# Side-chain changes in a nanobody designed against Cmr5

The target is the CRISPR type III-B/RAMP module-associated protein Cmr5 from an unclassified Paenibacillus.

Target sequence: MNSLEQQYAVKVLSCMNEVLNNEEKFMVDYGRLCHKFPYMVLTNGLRLTVAFYQGKGKKDKAYSIFIKDLGEVLDLTAWNEMMNKGVGPADYRMLTMRSLKAAAWFKRYAQTILQVDSDDDSTISTPELKDLQAPRATDGGA

Starting nanobody, numbered sequentially along the chain: QVQLVESGGGLVQAEGSLRLSCLVSGDISSFTFMGWYRQAPGKQREFVARITIFGSLNYADSVRGRFTISKDNSKKTLYLQMGSLQPEDTAVYYCRLLTRSDYWGQGTQVTVSS

Backbone model:
């Protein structure tokens, strides 16, 4: 793991710490966005993905906080400055690669720290995400 | 396999104090948080307090300032110190450990008399 990836891992871990101080619904929503972001970049490109998250973030804090956190991990002053003003094709491609590398840490920690799985073909239906009437053990010991 | 056993519940007068314990047995190799929930008669289970994997403490507004969550790693025990107890705090209190699996204890009754 190179120095840049170590830096991303530490910064993303700090983001996860803040996320865990929020309501469980926010934690789940944020974790789902961590999984979706790299897929959307690969499908639609970085510019459209960031614009989509910023637009949704006007009404949904998980989107706005995720995109703000990613920008801070990447040491961006502002997304709009890096996306619109004077950015050449090589710089844009480099920002896209950096964004995907950082987002991989978000995705990893969403899975391992937040316990939020990818929901590409599943729903979040584990008991820890719902109000339960009675406790039960679900982790098999056999 | 992880087991959670609550203890320390009972009958206490209003304005009194009580300390709940939750002994965690088995392997807790990764977790997101450990905490307490409660369920009053005829109501849904509600969040009370938790400790995150990073050591942060979170409380429901209804208990903030009156309850304190803590843990002792050497004893594998989670605690809930409850002060200034009111009849509205009457409930079954459940210990929870969230990992890849969601573990719950059997509950301990807390009854606060006026």
């Amino acid at each position: 793991m190179n120095s840049l990836e170590q830096q991303y891992a530490v910064k993303v871990l700090s983001c996860m710490n803040e996320v865990l101080n929020n309501e469980e619904k926010f934690m789940v929503d944020y974790g789902r966005l961590c999984h979706k972001f790299p897929y959307m970049v690969l499908t639609n490109g970085l510019r459209l993905t960031v614009a989509f998250y910023q637009g949704k973030g006007k009404k949904d804090k998980a989107y706005s906080i995720f995109i703000k956190d990613l920008g801070e991990v990447l040491d961006l002053t502002a997304w709009n400055e890096m996306m619109n003003k004077g950015v050449g094709p090589a710089d844009y491609r480099m920002l896209t690669m950096r964004s995907l590398k950082a987002a991989a840490w978000f995705k990893r920690y969403a899975q391992t720290i937040l316990q939020v799985d990818s929901d590409d073909d599943s729903t979040i239906s584990t008991p820890e995400l719902k109000d339960l009437q009675a406790p039960r053990a679900t982790d098999g010991g056999a | 396999q992880v087991q959670l056993v609550e203890s320390g519940g009972g009958l206490v007068q209003a304005e009194g104090s009580l300390r709940l314990s939750c002994l965690v047995s088995g392997d807790i190799s990764s977790f997101t948080f450990m905490g307490w929930y409660r369920q009053a008669p005829g109501k849904q289970r509600e969040f009370v307090a938790r400790i995150t994997i990073f050591g942060s403490l979170n409380y429901a507004d209804s208990v903030r300032g009156r309850f304190t969550i803590s843990k002792d790693n050497s004893k594998k025990t989670l605690y809930l110190q409850m002060g200034s107890l009111q009849p509205e705090d009457t409930a079954v209190y459940y210990c929870r450990l969230l990992t890849r699996s969601d573990y719950w204890g059997q509950g301990t009754q807390v009854t606060v008399s006026s």

All structures and shifts in binding described here are computed, not measured.

## 1. Mutant I53V, F54Y, L98N

With I53V and F54Y in CDR2 and L98N in CDR3, affinity will probably fall sharply from that of the starting design, which remains the running best. Binder Phe54 originally lies against target Leu13, Asn17, Leu20 and Ile113, whereas Ile53 only grazes the target and Leu98 makes no lasting contact. The mutant cannot be placed reliably. A tyrosine hydroxyl may suit this largely nonpolar patch poorly, although the three changes cannot be separated.

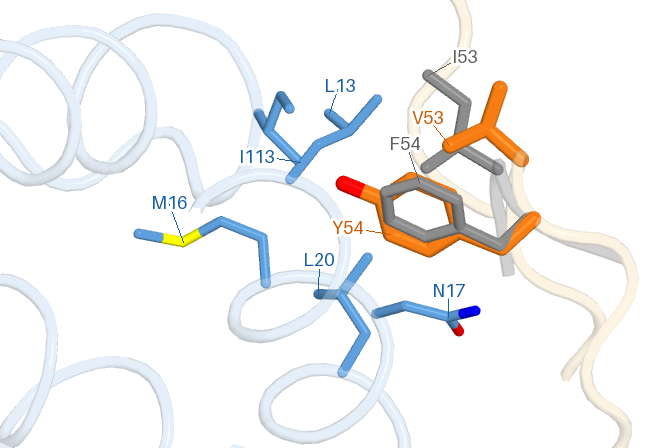
F54Y and I53V overlaid on the earlier complex near target Leu13, Leu20 and Ile113, with old side chains gray, new ones orange and target residues blue. The close-ups each come from a single predicted structure, whose polar contacts are dashed; the description keeps to bonds found in a majority of the models.

## 2. Mutant T52S, F54I

Versus the running best, the T52S, F54I mutant is probably by far the weaker binder. Thr52 and Phe54 of CDR2 both rest on target Leu20. Serine lacks threonine's methyl group, and isoleucine lacks the broad face of an aromatic ring. No dependable complex emerges, perhaps because the leucine is less well covered.

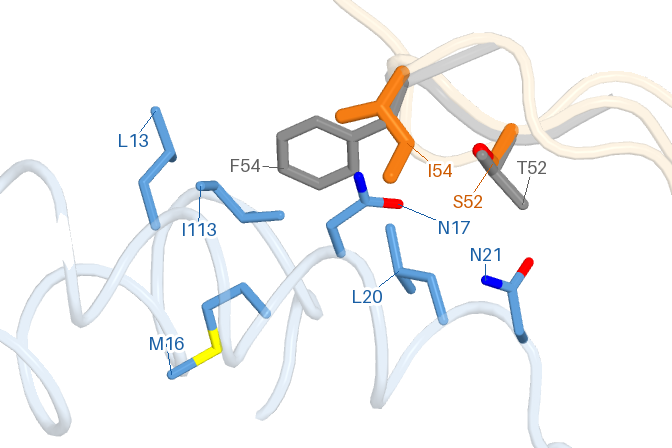
F54I and T52S overlaid on the earlier complex near target Leu13, Leu20 and Ile113.

## 3. Mutant S30I, N58S, T99N

The S30I, N58S, T99N mutant is predicted to engage the target much less strongly than the running best does. Of the original residues, only Asn58 in CDR2 makes a hydrogen bond, to target Asn21. Ser30 in CDR1 has no stable partner, and Thr99 in CDR3 brushes target Gln115. The shorter serine may fail to reach Asn21, but the mutant's placement is too uncertain to tell.

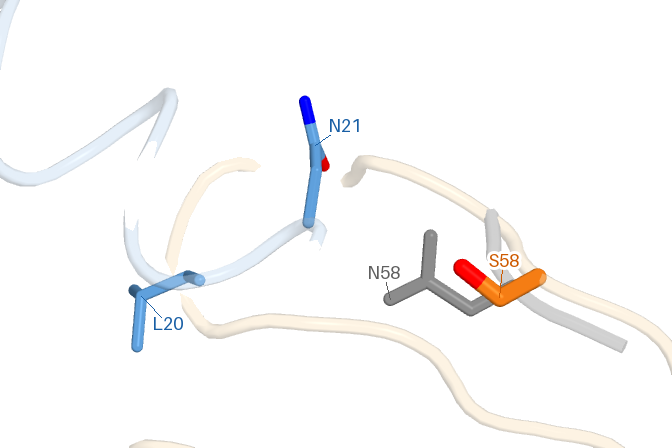
N58S beside target Leu20 and Asn21.

## 4. Mutant T99L, D102E

All told, the T99L, D102E mutant is expected to bind far more weakly than the running best, and it settles into no clear orientation. Both changes enlarge CDR3 side chains that contribute little directly: Thr99 skims target Gln115, and Asp102 has no persistent contact. These contacts do not explain the loss.

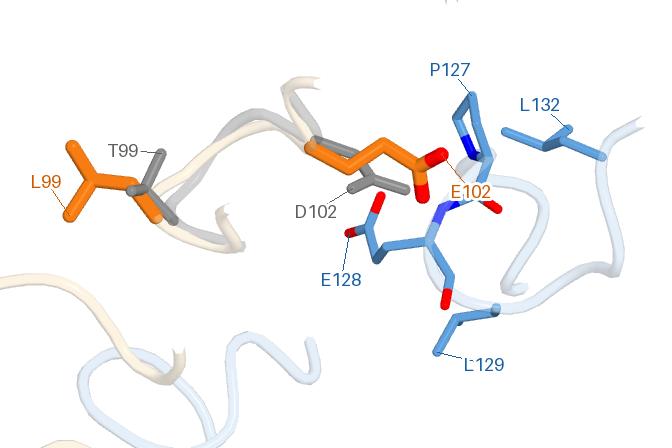
D102E and T99L overlaid on the earlier complex, with target Pro127, Glu128, Leu129 and Leu132.

## 5. Mutant I53M, T99E

The binder bearing I53M and T99E is modelled as engaging the target much less tightly than the running best does. Binder Ile53 sits at the edge of target Leu20 and Ile113, and Thr99 at the edge of Gln115. Both β-branched residues give way to longer, more flexible ones, one of them charged. No credible arrangement results, and such marginal contacts leave the cause open.

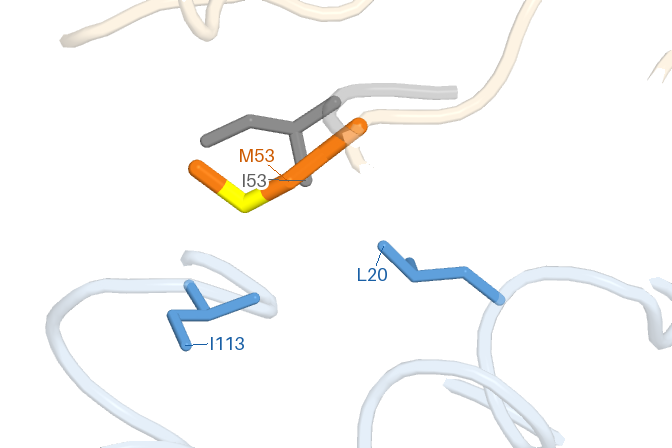
I53M overlaid on the earlier complex near target Leu20 and Ile113.

## 6. Mutant I53V, L98H

Against the running best, I53V with L98H is predicted to leave the nanobody a better binder, and both changes are carried forward. Val53 grazes target Leu20 and Ile113 as isoleucine did, while His98 comes into light contact with target Glu24 and Met27.

The larger differences lie elsewhere, because the binder shifts on the target. Its Thr32 now rests against target Leu114, and its Arg100 hydrogen-bonds to the backbone of target Gln111 and, through its own backbone, to Gln115. The bond from binder Ser56 to target Asn21 is lost. The gain plausibly comes from this new seating. Since mutant 1 also contains Val53, valine alone is unlikely to explain that earlier loss.

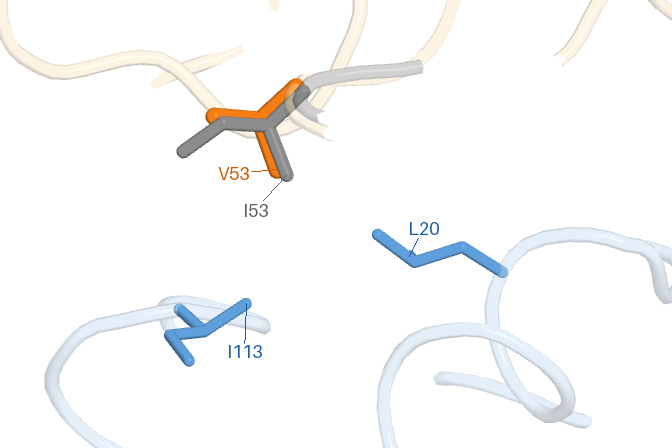
I53V beside target Leu20 and Ile113.

## 7. Mutant S30W, T99A

With S30W and T99A, affinity will probably drop steeply below that of the running best. The bulky Trp30 extends serine's light contact with target Gln115 to Thr112 and Ile113 without packing firmly, and Ala99 still only brushes Gln115. Meanwhile, binder Phe54 loses its contact with target Met16, and Arg100 loses both its bond to the Gln111 backbone and its salt bridge to target Asp117. Peripheral changes thus seem able to loosen more valuable contacts nearby.

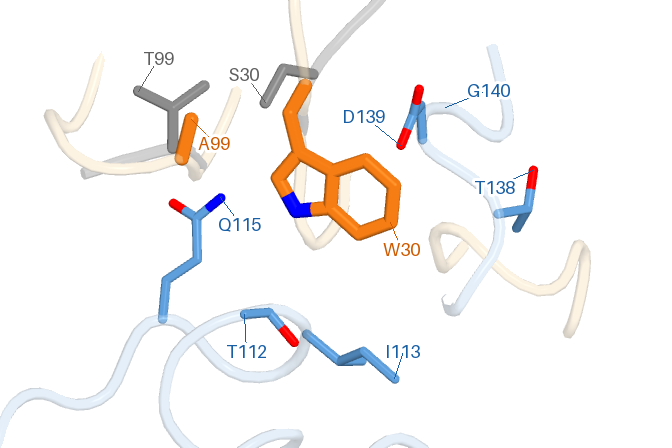
S30W and T99A near target Thr112, Ile113 and Gln115, with the earlier binder overlaid on the new complex.

## 8. Mutant F54D, R96K

Versus the running best, the F54D, R96K mutant is probably a much weaker binder. Binder Phe54 covers target Leu13, Met16, Asn17, Leu20 and Ile113, where a small carboxylate would be costly to bury. Arg96 in CDR3 forms a salt bridge with target Glu24, and lysine keeps the charge but offers fewer hydrogen-bond donors. Either change could contribute, as the model finds no convincing complex.

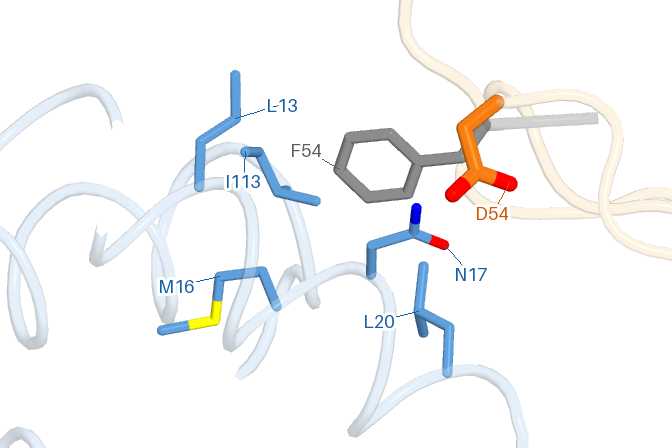
F54D overlaid on the earlier complex near target Leu13, Met16, Leu20 and Ile113.

## 9. Mutant S30T, F33L, R100E

The S30T, F33L, R100E mutant is computed to engage the target far less strongly than the running best does. In CDR1, Ser30 lies lightly against target Gln115 and Phe33 packs against Met27. Binder Arg100 links target Gln111, Gln115 and Asp117. The mutant has no well-defined position, and the likeliest reason is that glutamate turns attraction to Asp117 into repulsion, though losing the Phe33 ring may also matter.

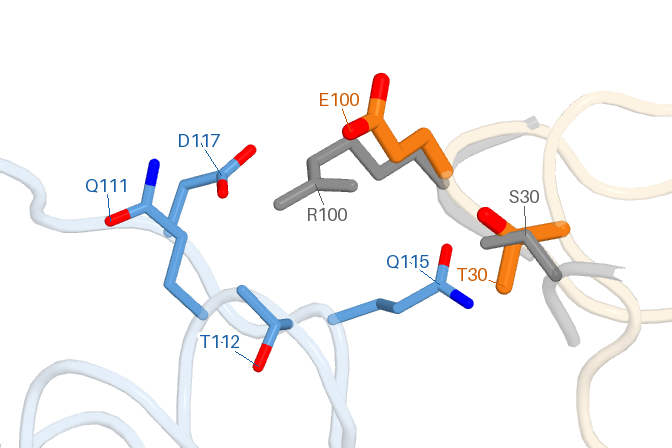
R100E and S30T overlaid on the earlier complex near target Gln111, Gln115 and Asp117.

## 10. Mutant T52D, S56G

All told, the T52D, S56G mutant is predicted to bind much more weakly than the running best. Aspartate brings a charge to where binder Thr52 meets the nonpolar target Leu20. Glycine removes the Ser56 hydroxyl, with that residue now bonded to target Asn17, and may make CDR2 more flexible. Both effects are inferences, since the docking is unresolved.

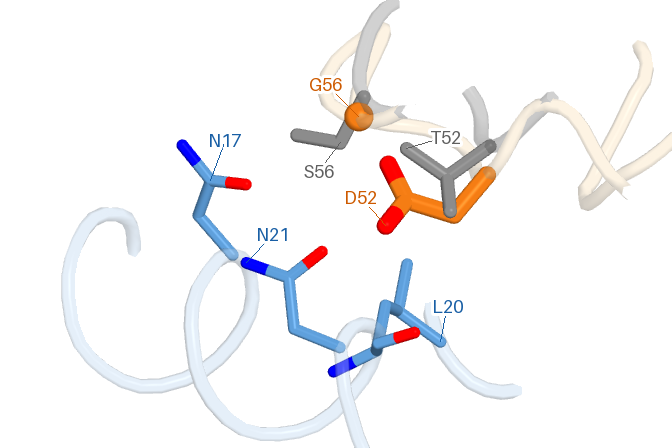
T52D and S56G overlaid on the earlier complex near target Asn17, Leu20 and Asn21.

## 11. Mutant T32L, F54L, T99D

The binder bearing T32L, F54L and T99D is expected to hold the target far less tightly than the running best does. Thr32 in CDR1 nestles against target Leu20 and Leu114 and hydrogen-bonds to Gln115 and the backbone of Ile113 and Leu114. Leucine is larger and has no hydroxyl. The mutant also gives up the Phe54 ring and places an acid near target Gln115. No trustworthy complex is available to distinguish these effects.

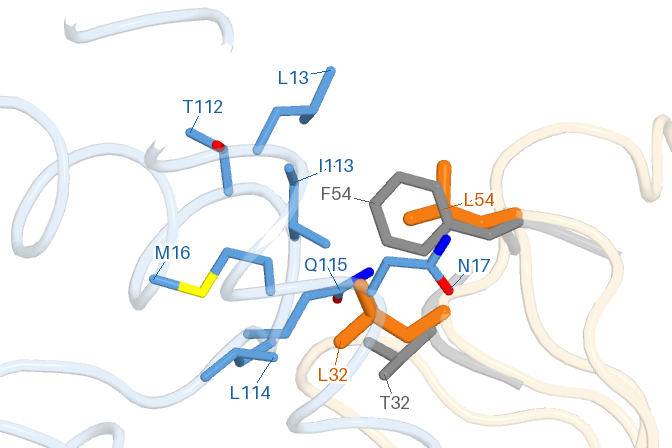
T32L and F54L overlaid on the earlier complex near target Leu13, Met16, Ile113 and Leu114.

## 12. Mutant F31L, F54H, H98Y

Against the running best, F31L, F54H and H98Y together are predicted to make a much poorer binder, with no reliable binding geometry. Binder Phe31 only skims target Gln115, and His98 only skims Glu24 and Met27. Phe54 has far more to lose, and histidine, though aromatic, may be too small and polar for the surface around target Leu13 and Leu20.

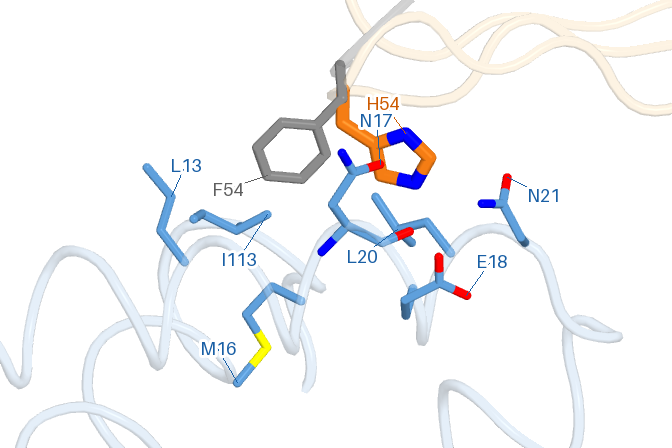
F54H overlaid on the earlier complex near target Leu13, Met16, Leu20 and Ile113.

## 13. Mutant T32V, T99S

With T32V and T99S, affinity will probably increase, and this mutant becomes the running best. Binder Val32 gives up threonine's hydrogen bonds but keeps its branched shape, staying against target Leu20 and Leu114 and also packing against Met27 and Gln115. Ser99 brushes Gln115 as threonine did. Wider nonpolar contact may offset the lost bonds, although neither change is tested alone.

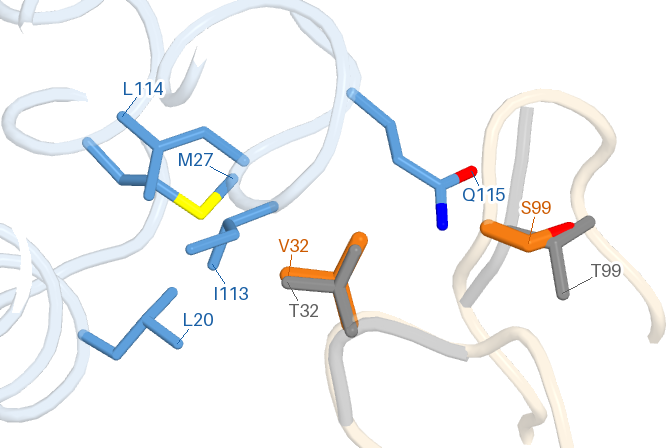
T32V and T99S near target Leu20, Met27, Leu114 and Gln115, with the earlier binder overlaid on the new complex.

## 14. Mutant V32T, H98R, Y103T

Versus the running best, the V32T, H98R, Y103T mutant is probably the stronger binder, and it takes over that role. The restored Thr32 trades packing against target Met27 and Gln115 for bonds to the backbone of Ile113 and Leu114. Binder Arg98 replaces histidine's faint contacts with hydrogen bonds to the backbone of target Leu114 and Gln115, where its long side chain can presumably reach exposed carbonyls.

CDR3 position 103 has no stable contact before or after, but an unfavorable approach of binder Asp102 to target Glu24 disappears. The new bonds and reduced repulsion could both contribute.

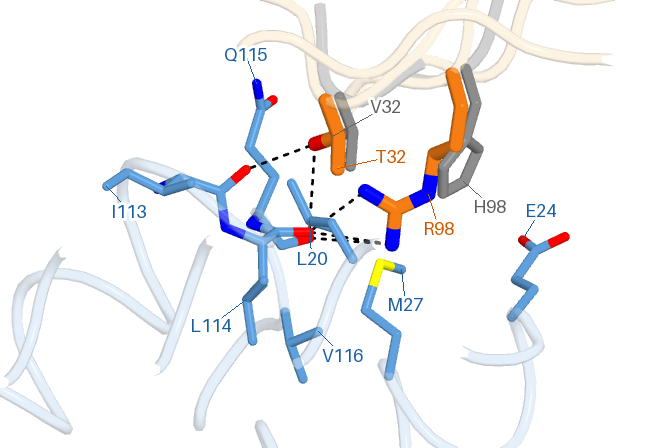
V32T and H98R near target Leu20, Ile113, Leu114 and Gln115.

## 15. Mutant N58D, R96K

The N58D, R96K mutant is predicted to engage the target far less strongly than the running best does. Binder Asp58 loses asparagine's hydrogen bond to target Asn21, while Lys96 retains the salt bridge to Glu24. Binder Thr32 gains contact with target Met27, but Arg50 loses its bond to the Leu20 backbone and Arg98 its bond to the Leu114 backbone. Binder Asp102 again approaches Glu24. Keeping the salt bridge apparently does not preserve the surrounding network.

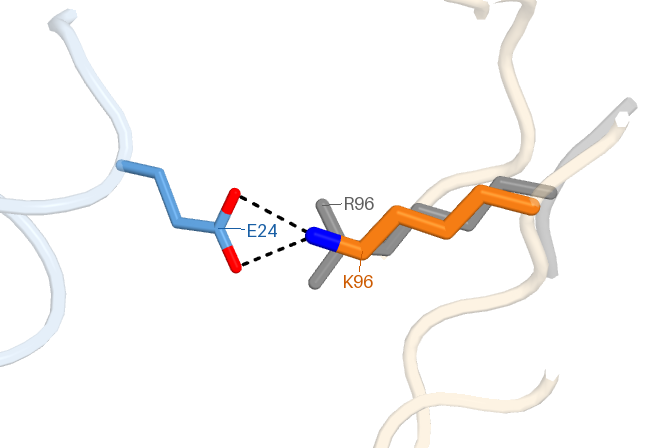
R96K beside target Glu24.

## The best design and what the target favors

Mutant 14 is the best overall. It differs from the start by I53V, L98R, T99S and Y103T, and is predicted to bind far better, with a confidently modelled interface.

Final sequence: QVQLVESGGGLVQAEGSLRLSCLVSGDISSFTFMGWYRQAPGKQREFVARITVFGSLNYADSVRGRFTISKDNSKKTLYLQMGSLQPEDTAVYYCRLRSRSDTWGQGTQVTVSS

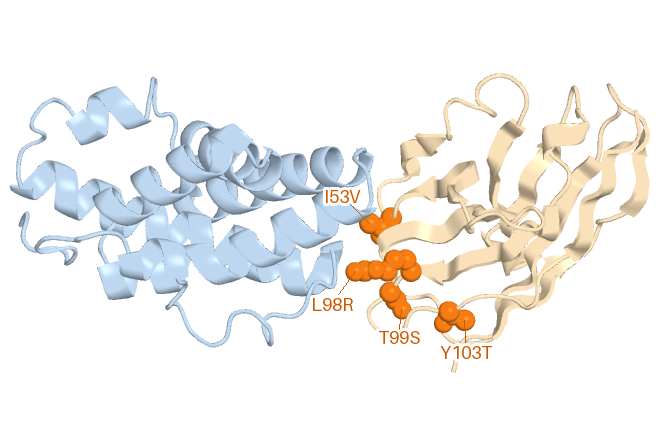
The final complex, with the target pale blue, the binder pale orange and side chains that differ from the start as orange spheres.

The predictions favor nonpolar cover for the target's helical patch. Binder Phe54 spans Leu13, Met16, Asn17, Leu20 and Ile113, Thr52 adds to the cover of Leu20, and Phe33 lies against Glu24 and Met27. Position 32 suits a small β-branched residue, with valine offering packing and threonine also bonding to the target backbone.

Around this patch, the predictions favor hydrogen-bond donors and positive charge. Binder Arg50 bonds to the backbone of target Leu20 and Asn22, Arg98 to that of Leu114 and Gln115, and Arg100 to that of Gln111. Arg96 and Arg100 pair with target Glu24 and Asp117, respectively, while Asn58 bonds to target Asn21 and Ser30 to Gln115.

The predictions disfavor replacing Phe54, Thr52, Asn58 or Arg96, adding bulk at binder positions 30 or 99, and bringing acids near target Leu20, Glu24 or Asp117. Because every mutant combines several changes, these preferences remain inferences about individual residues.